A binder for this site on shikimate kinase from Bacillota faces a mixed chemical problem: aromatic and aliphatic side chains lie among charged groups that are costly to bury without a partner. All structures and binding effects here are computed, not measured.

Target sequence: MKINNNYLKEKLKHVYWLNGGPCAGKTTMTKKFVNELGFQTLKDDVLKYRSFSNPEIHSALQKPNQNLDWDKWFNKPVDLHLQWLVDFAREMMEFFVVDLLKMPDDRPVIVDLGVMPEDILPFISKNNIIGLFTSKKEIENLYFYRDDHKMILECIENNTENPQQTIKHSNKSMVKFSNKIKKACIKNEIKILERTTEMSVDQQFELIYKHFGF

The first baseline is a 73-residue minibinder: MADFFDDDEMEEIVESFSESSKKLYKEFIKLLRERFGDDDDDGGDKRQYFLLEVQNTGNVENAVAIYMSFSGI

Folding the sequences together gives this model.
């Protein structure tokens, strides 16, 4: 069974989507919308979605699996890891949409999740989407060194033969994922915003606020 | 609400962990509660989904690393 796109767009017209690449300020902006404007938010519940996934149709959600060699996982060819990131986000969308539909619709919802635009345009209007991006240098400097990524850094340090090379390799996948989403935003005429070191948090927030028509 | 394990089963599973795995489990559950809160529809059951992942992946370390492989995208 497939749910009608026009029906979903109507039911989700109060949902606003911060798309884009890693390290571009999505989480900080989400917090500002929640704390300053009273928006609701929803986070992707990966553990729940994996528990309901079907190996015949959710192959990316099923990975990694038991007895994984973490060195091989993090050091897989960049294009294969990129494809896994794209597919993983896509496969989550059917579960994420159900969770969105369960939320009260009398207040706006802000979400932050990097996903190919073509995977959300069926149910979210492009005027309710903005792509946030930052430089390759920022991704490489920050992704594995964020406070909330301590456990993944420890996994790499404890389970790979050459942790610094593994980090460098994994960052290539993250940069390519960011660039792939950016290109798809441009192709689909979705607003993008490049964050620079000169742009304050408040300046970024104001541009997003204006784009959503608030 | 997820209800894969009763309270006794969850205690038995956690008690079977090594001391380093227990430490990692406690840190990770704290992270999940900070991210999802205790009071959302599924927030109070993050232990249920996590312990199921531990069983399906073989250990605490694998379950954490799977979550982290996508987190922050």
């Amino acid at each position: 069974m497939k749910i009608n796109n026009n029906y979903l767009k109507e039911k989700l017209k109060h949902v606003y989507w911060l798309n884009g690449g890693p390290c571009a300020g999505k989480t900080t902006m989400t917090k500002k919308f929640v704390n300053e404007l009273g928006f609701q938010t929803l986070k992707d519940d990966v553990l729940k979605y994996r528990s309901f996934s079907n190996p015949e149709i959710h192959s990316a959600l099923q990975k990694p699996n038991q007895n994984l060699d973490w060195d091989k996982w993090f050091n897989k060819p960049v294009d294969l890891h990129l494809q896994w990131l794209v597919d993983f986000a896509r496969e989550m969308m059917e579960f994420f949409v159900v969770d969105l539909l369960k939320m009260p619709d009398d207040r706006p919802v802000i979400v932050d999740l990097g996903v190919m635009p073509e995977d959300i345009l069926p149910f979210i209007s492009k005027n309710n989407i903005i792509g946030l991006f930052t430089s390759k240098k920022e991704i490489e400097n920050l992704y594995f060194y964020r406070d909330d990524h301590k456990m993944i850094l420890e996994c790499i340090e404890n389970n790979t033969e050459n942790p610094q090379q593994t980090i460098k390799h994994s960052n290539k996948s993250m940069v390519k994922f960011s660039n792939k989403i950016k290109k798809a935003c441009i192709k689909n005429e979705i607003k993008i915003l490049e964050r620079t070191t000169e742009m304050s948090v408040d300046q970024q927030f104001e541009l997003i606020y204006k784009h959503f028509g608030f | 609400m997820a209800d894969f394990f009763d309270d006794d089963e969850m205690e038995e599973i956690v008690e079977s962990f090594s001391e380093s795995s227990k430490k990692l489990y406690k840190e990770f559950i704290k992270l999940l509660r900070e991210r999802f809160g205790d009071d959302d529809d599924d927030g109070g059951d993050k232990r249920q989904y996590f312990l199921l992942e531990v069983q399906n992946t073989g250990n605490v370390e694998n379950a954490v690393a799977i979550y982290m492989s996508f987190s922050g995208i």

Residues belong to the binder unless marked as the target's.

## Trial 1

L24V in helix 2, E53Q in helix 3 and A65R in helix 4 enter together. L24 contacts target M151, E53 forms a salt bridge with target R50, and A65 lies against target W70 and C155. The prediction is a large regression from the baseline. No reliable pose emerges, so contacts cannot explain it.

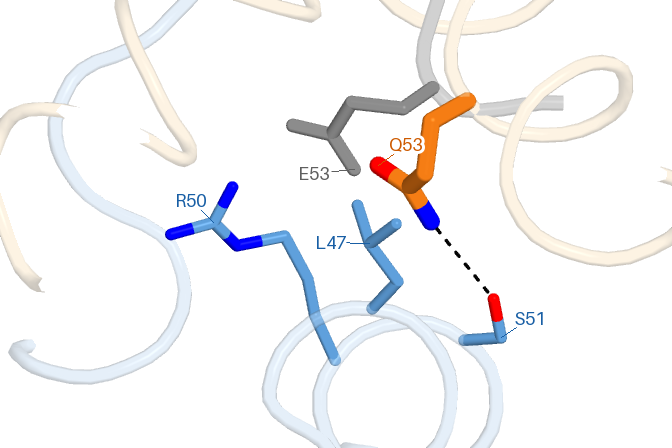
E53Q beside target L47, R50 and S51, with the old side chain gray, the new one orange and target residues blue. Only one of the repeated predictions is pictured each time, with dashes for its possible hydrogen bonds; the description keeps to bonds found in a majority of the models.

## Trial 2

D42I and I73T alter loops, and Q55L alters helix 3. D42 pairs with target K48, the Q55 backbone hydrogen-bonds to target Q66, and I73 contacts target L85 and F177. With these in place, the binder is expected to bind far worse. The pose is uncertain and the cause unresolved.

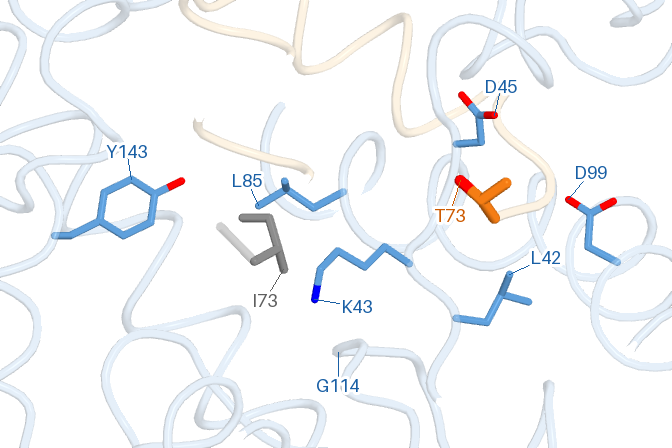
I73T laid onto the earlier pose, near target K43, L85 and Y143.

## Trial 3

A2P changes a loop residue without steady contacts, N56R a helix 3 residue whose backbone bonds to target Q66, and A65Y the alanine against target W70 and C155. Predicted engagement intensifies, and the variant becomes the baseline. P2 meets target S51 and F52, R56 lies along target R50 despite their like charges, and Y65 adds target M151. Broader packing may explain the shared gain.

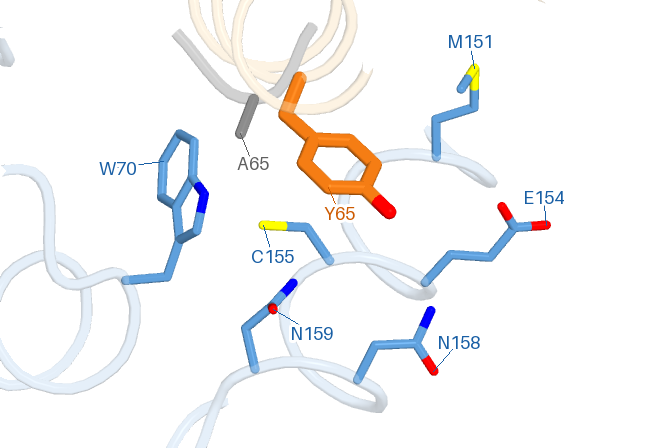
A65Y among target W70, M151, E154 and C155.

## Trial 4

E61K and M68H alter helix 4, where E61 has no steady partner and M68 touches target M151. The pair is a predicted improvement and is carried forward. Both new residues contact target M151, while target E154 gains a salt bridge from K61 and a hydrogen bond from Y65. Charge complementarity probably helps, although neither substitution is isolated.

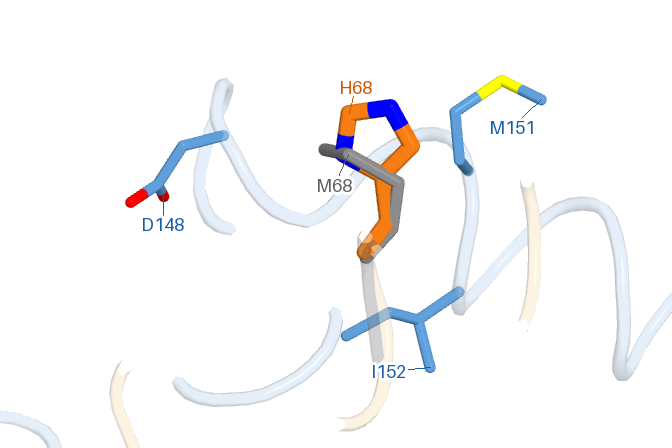
M68H near target D148, M151 and I152.

## Trial 5

D40W replaces a loop aspartate that makes no steady contact. With it in place, the binder is expected to bind about equally well, and the baseline stays. The tryptophan also finds no lasting partner.

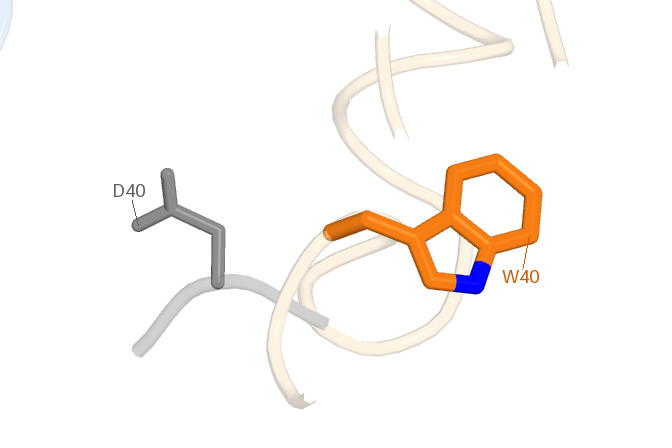
D40W, with the old binder laid onto the new pose and no target residue close enough to draw.

## Trial 6

E53S shortens the glutamate that contacts target L47 and pairs with target R50. Predicted engagement wanes. Serine only grazes that arginine, apparently lacking the reach and charge to hold it.

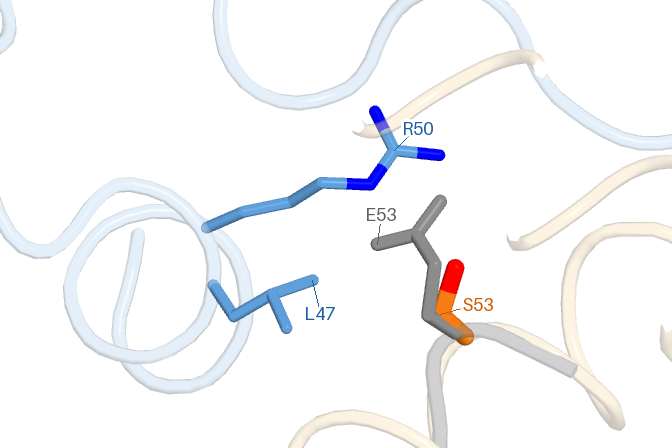
E53S beside target L47 and R50.

## Trial 7

Y49L in helix 3 accompanies S69D in helix 4. Y49 covers target L47, K48 and F52, while S69 brushes target F74 and I152. The computed result is a regression. L49 loses target F52, and D69 hydrogen-bonds to target W73. Either reduced aromatic packing or a charge in nonpolar surroundings could be responsible.

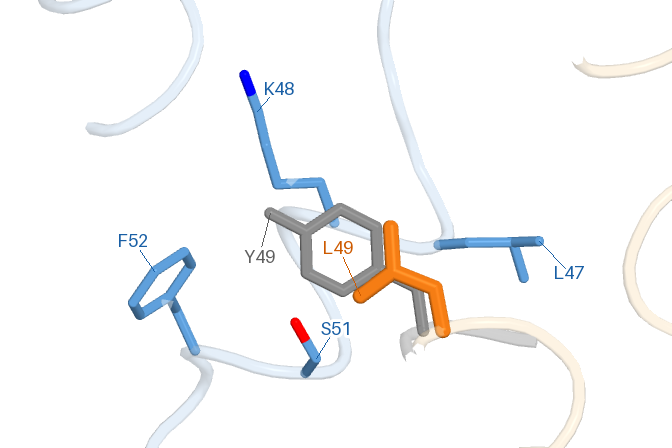
Y49L against target L47, K48, S51 and F52.

## Trial 8

S69I alone replaces the serine at the edge of target F74 and I152. With it in place, the binder is predicted to bind better and becomes the baseline. I69 nestles against target W70, F74 and I152, probably filling a hydrophobic space that serine leaves open.

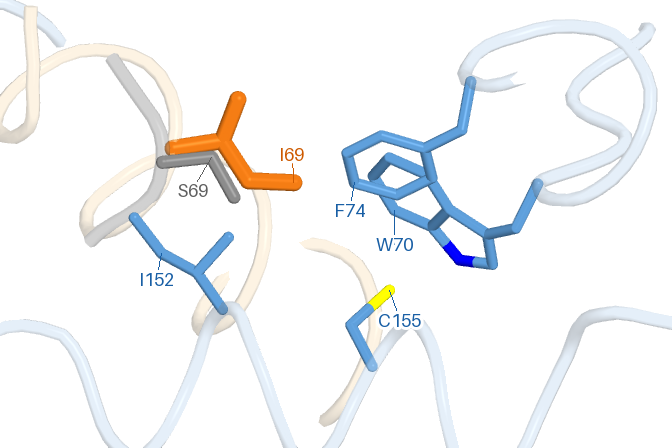
S69I among target W70, F74, I152 and C155.

## Trial 9

L32A trims a helix 2 residue that skims target L47, and F70D replaces a helix 4 ring surrounded by target V46, R50, P64, W84 and F88. Modelled engagement weakens. A32 has no steady contact, and D70 pairs with target R50 but loses target P64 and W84. The salt bridge seems insufficient to offset the lost packing.

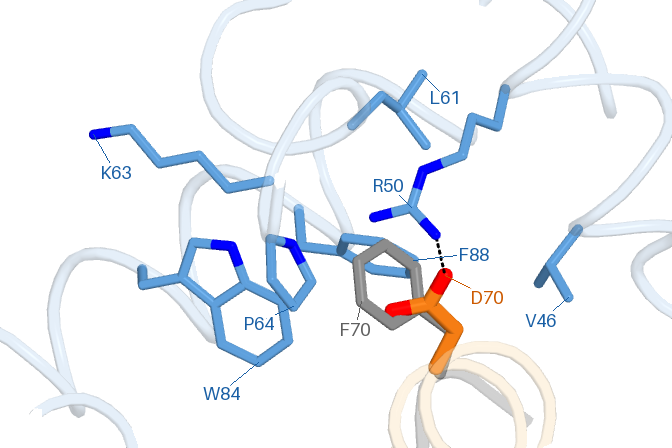
F70D among target V46, R50, P64, W84 and F88.

## Trial 10

K46M, F50M and R56L all alter helix 3. K46 pairs with target D45, F50 grazes target L47, and R56 contacts target R50 and N65. A large regression is predicted. M46 loses the salt bridge, M50 remains marginal, and L56 keeps only its backbone bond to target Q66. The losses at 46 and 56 are plausible causes but cannot be separated.

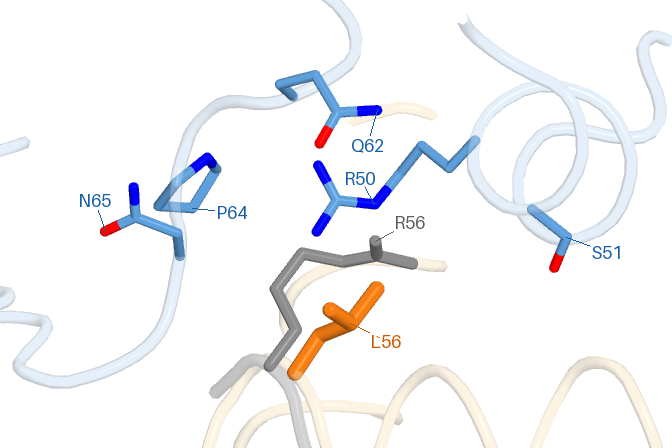
R56L near target R50, Q62 and N65.

## Trial 11

R35K in helix 2 joins N62D in helix 4. R35 sits near the like-charged target K43, while N62 contacts target L68 and hydrogen-bonds to target W70. With both in place, the binder is expected to bind worse. K35 rests against target K43, and D62 keeps the hydrogen bond but loses target L68. Either charged group may be poorly placed.

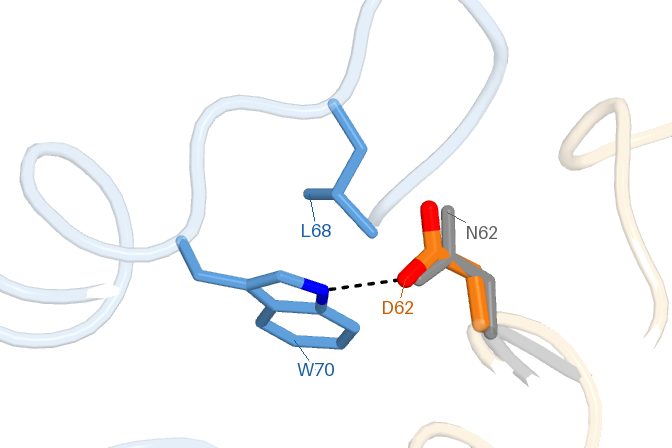
N62D beside target L68 and W70.

## Trial 12

F28L changes a helix 2 residue in marginal contact with target L47. Predicted engagement persists essentially unchanged, and the baseline stays. L28 makes no steady contact, suggesting that the ring contributes little here.

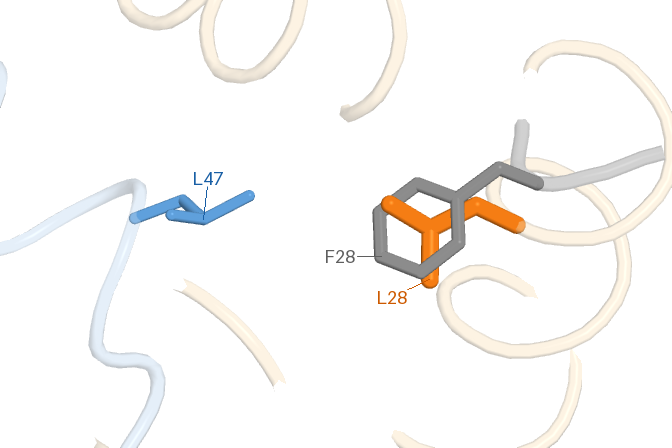
F28L near target L47.

## Trial 13

Y65A removes the ring that contacts target W70, M151 and C155 and hydrogen-bonds to target E154. The reversal is a predicted regression. Alanine reaches neither target M151 nor E154, which supports a contribution from the tyrosine itself.

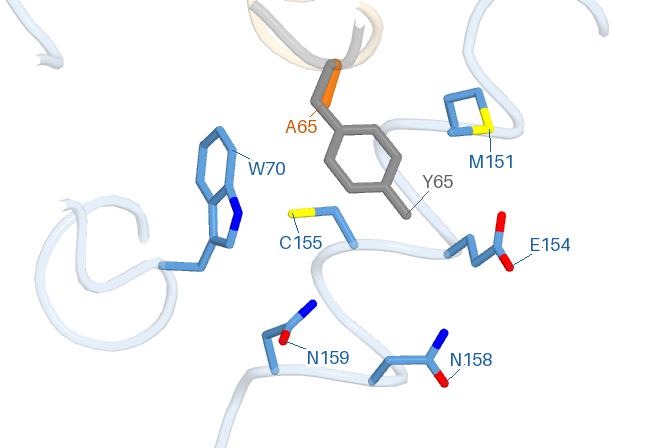
Y65A among target W70, M151, E154 and C155.

## Trial 14

D41N neutralizes a loop residue that scarcely reaches target K102. With it in place, expected binding is about the same, and the baseline stays. N41 has no steady partner, consistent with a peripheral position.

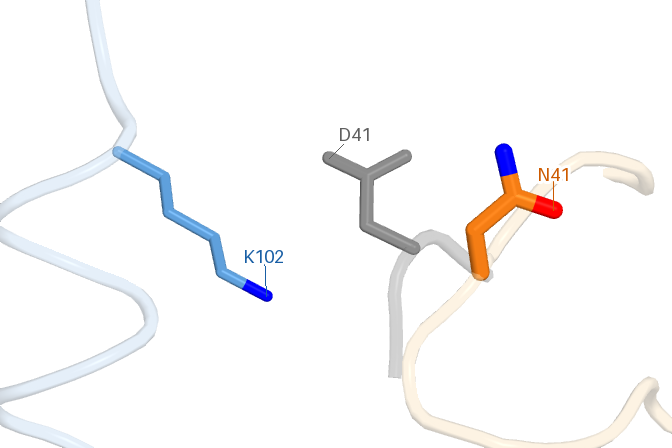
D41N near target K102.

## Trial 15

Y49R replaces the ring across target L47, K48, S51 and F52, and N62Y the amide against target L68 and W70. Predicted engagement declines. R49 pairs with target D45, but loses target S51 and F52 and lies near the positive target K48. Y62 touches target W70 without the hydrogen bond. Either set of losses could account for the decline.

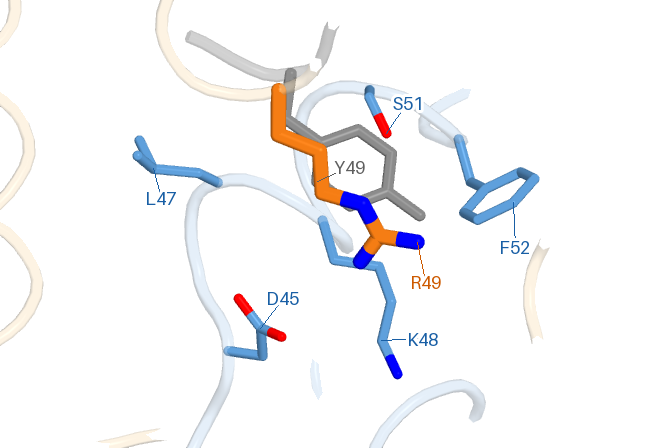
Y49R near target D45, L47, K48, S51 and F52.

## Final design and site preferences

The best design carries A2P, N56R, E61K, A65Y, M68H and S69I. It has a confidently modelled interface and is predicted to bind far better than the start.

Final sequence: MPDFFDDDEMEEIVESFSESSKKLYKEFIKLLRERFGDDDDDGGDKRQYFLLEVQRTGNVKNAVYIYHIFSGI

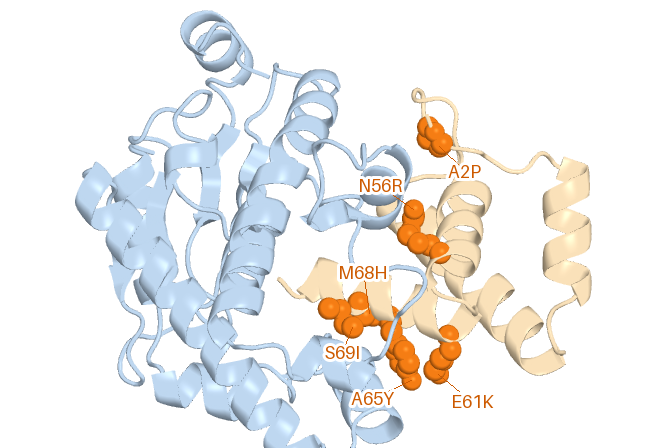
The final complex, with the target pale blue, the binder pale orange and side chains that differ from the start as orange spheres.

The predictions favor hydrophobic packing from helix 4, flanked by complementary charges. Single substitutions support isoleucine at 69 against target W70, F74 and I152, tyrosine at 65 reaching target M151 and E154, and glutamate at 53 facing target R50. Combined substitutions suggest, less firmly, aromatic rings at 49 and 70, asparagine at 62, arginine at 56, and lysines at 46 and 61 opposite target D45 and E154. The changes tried at 28, 40 and 41 matter little. The predictions disfavor shortening the side chains at 53 and 65 and, more tentatively, trading interface rings for charges, even when a new salt bridge forms.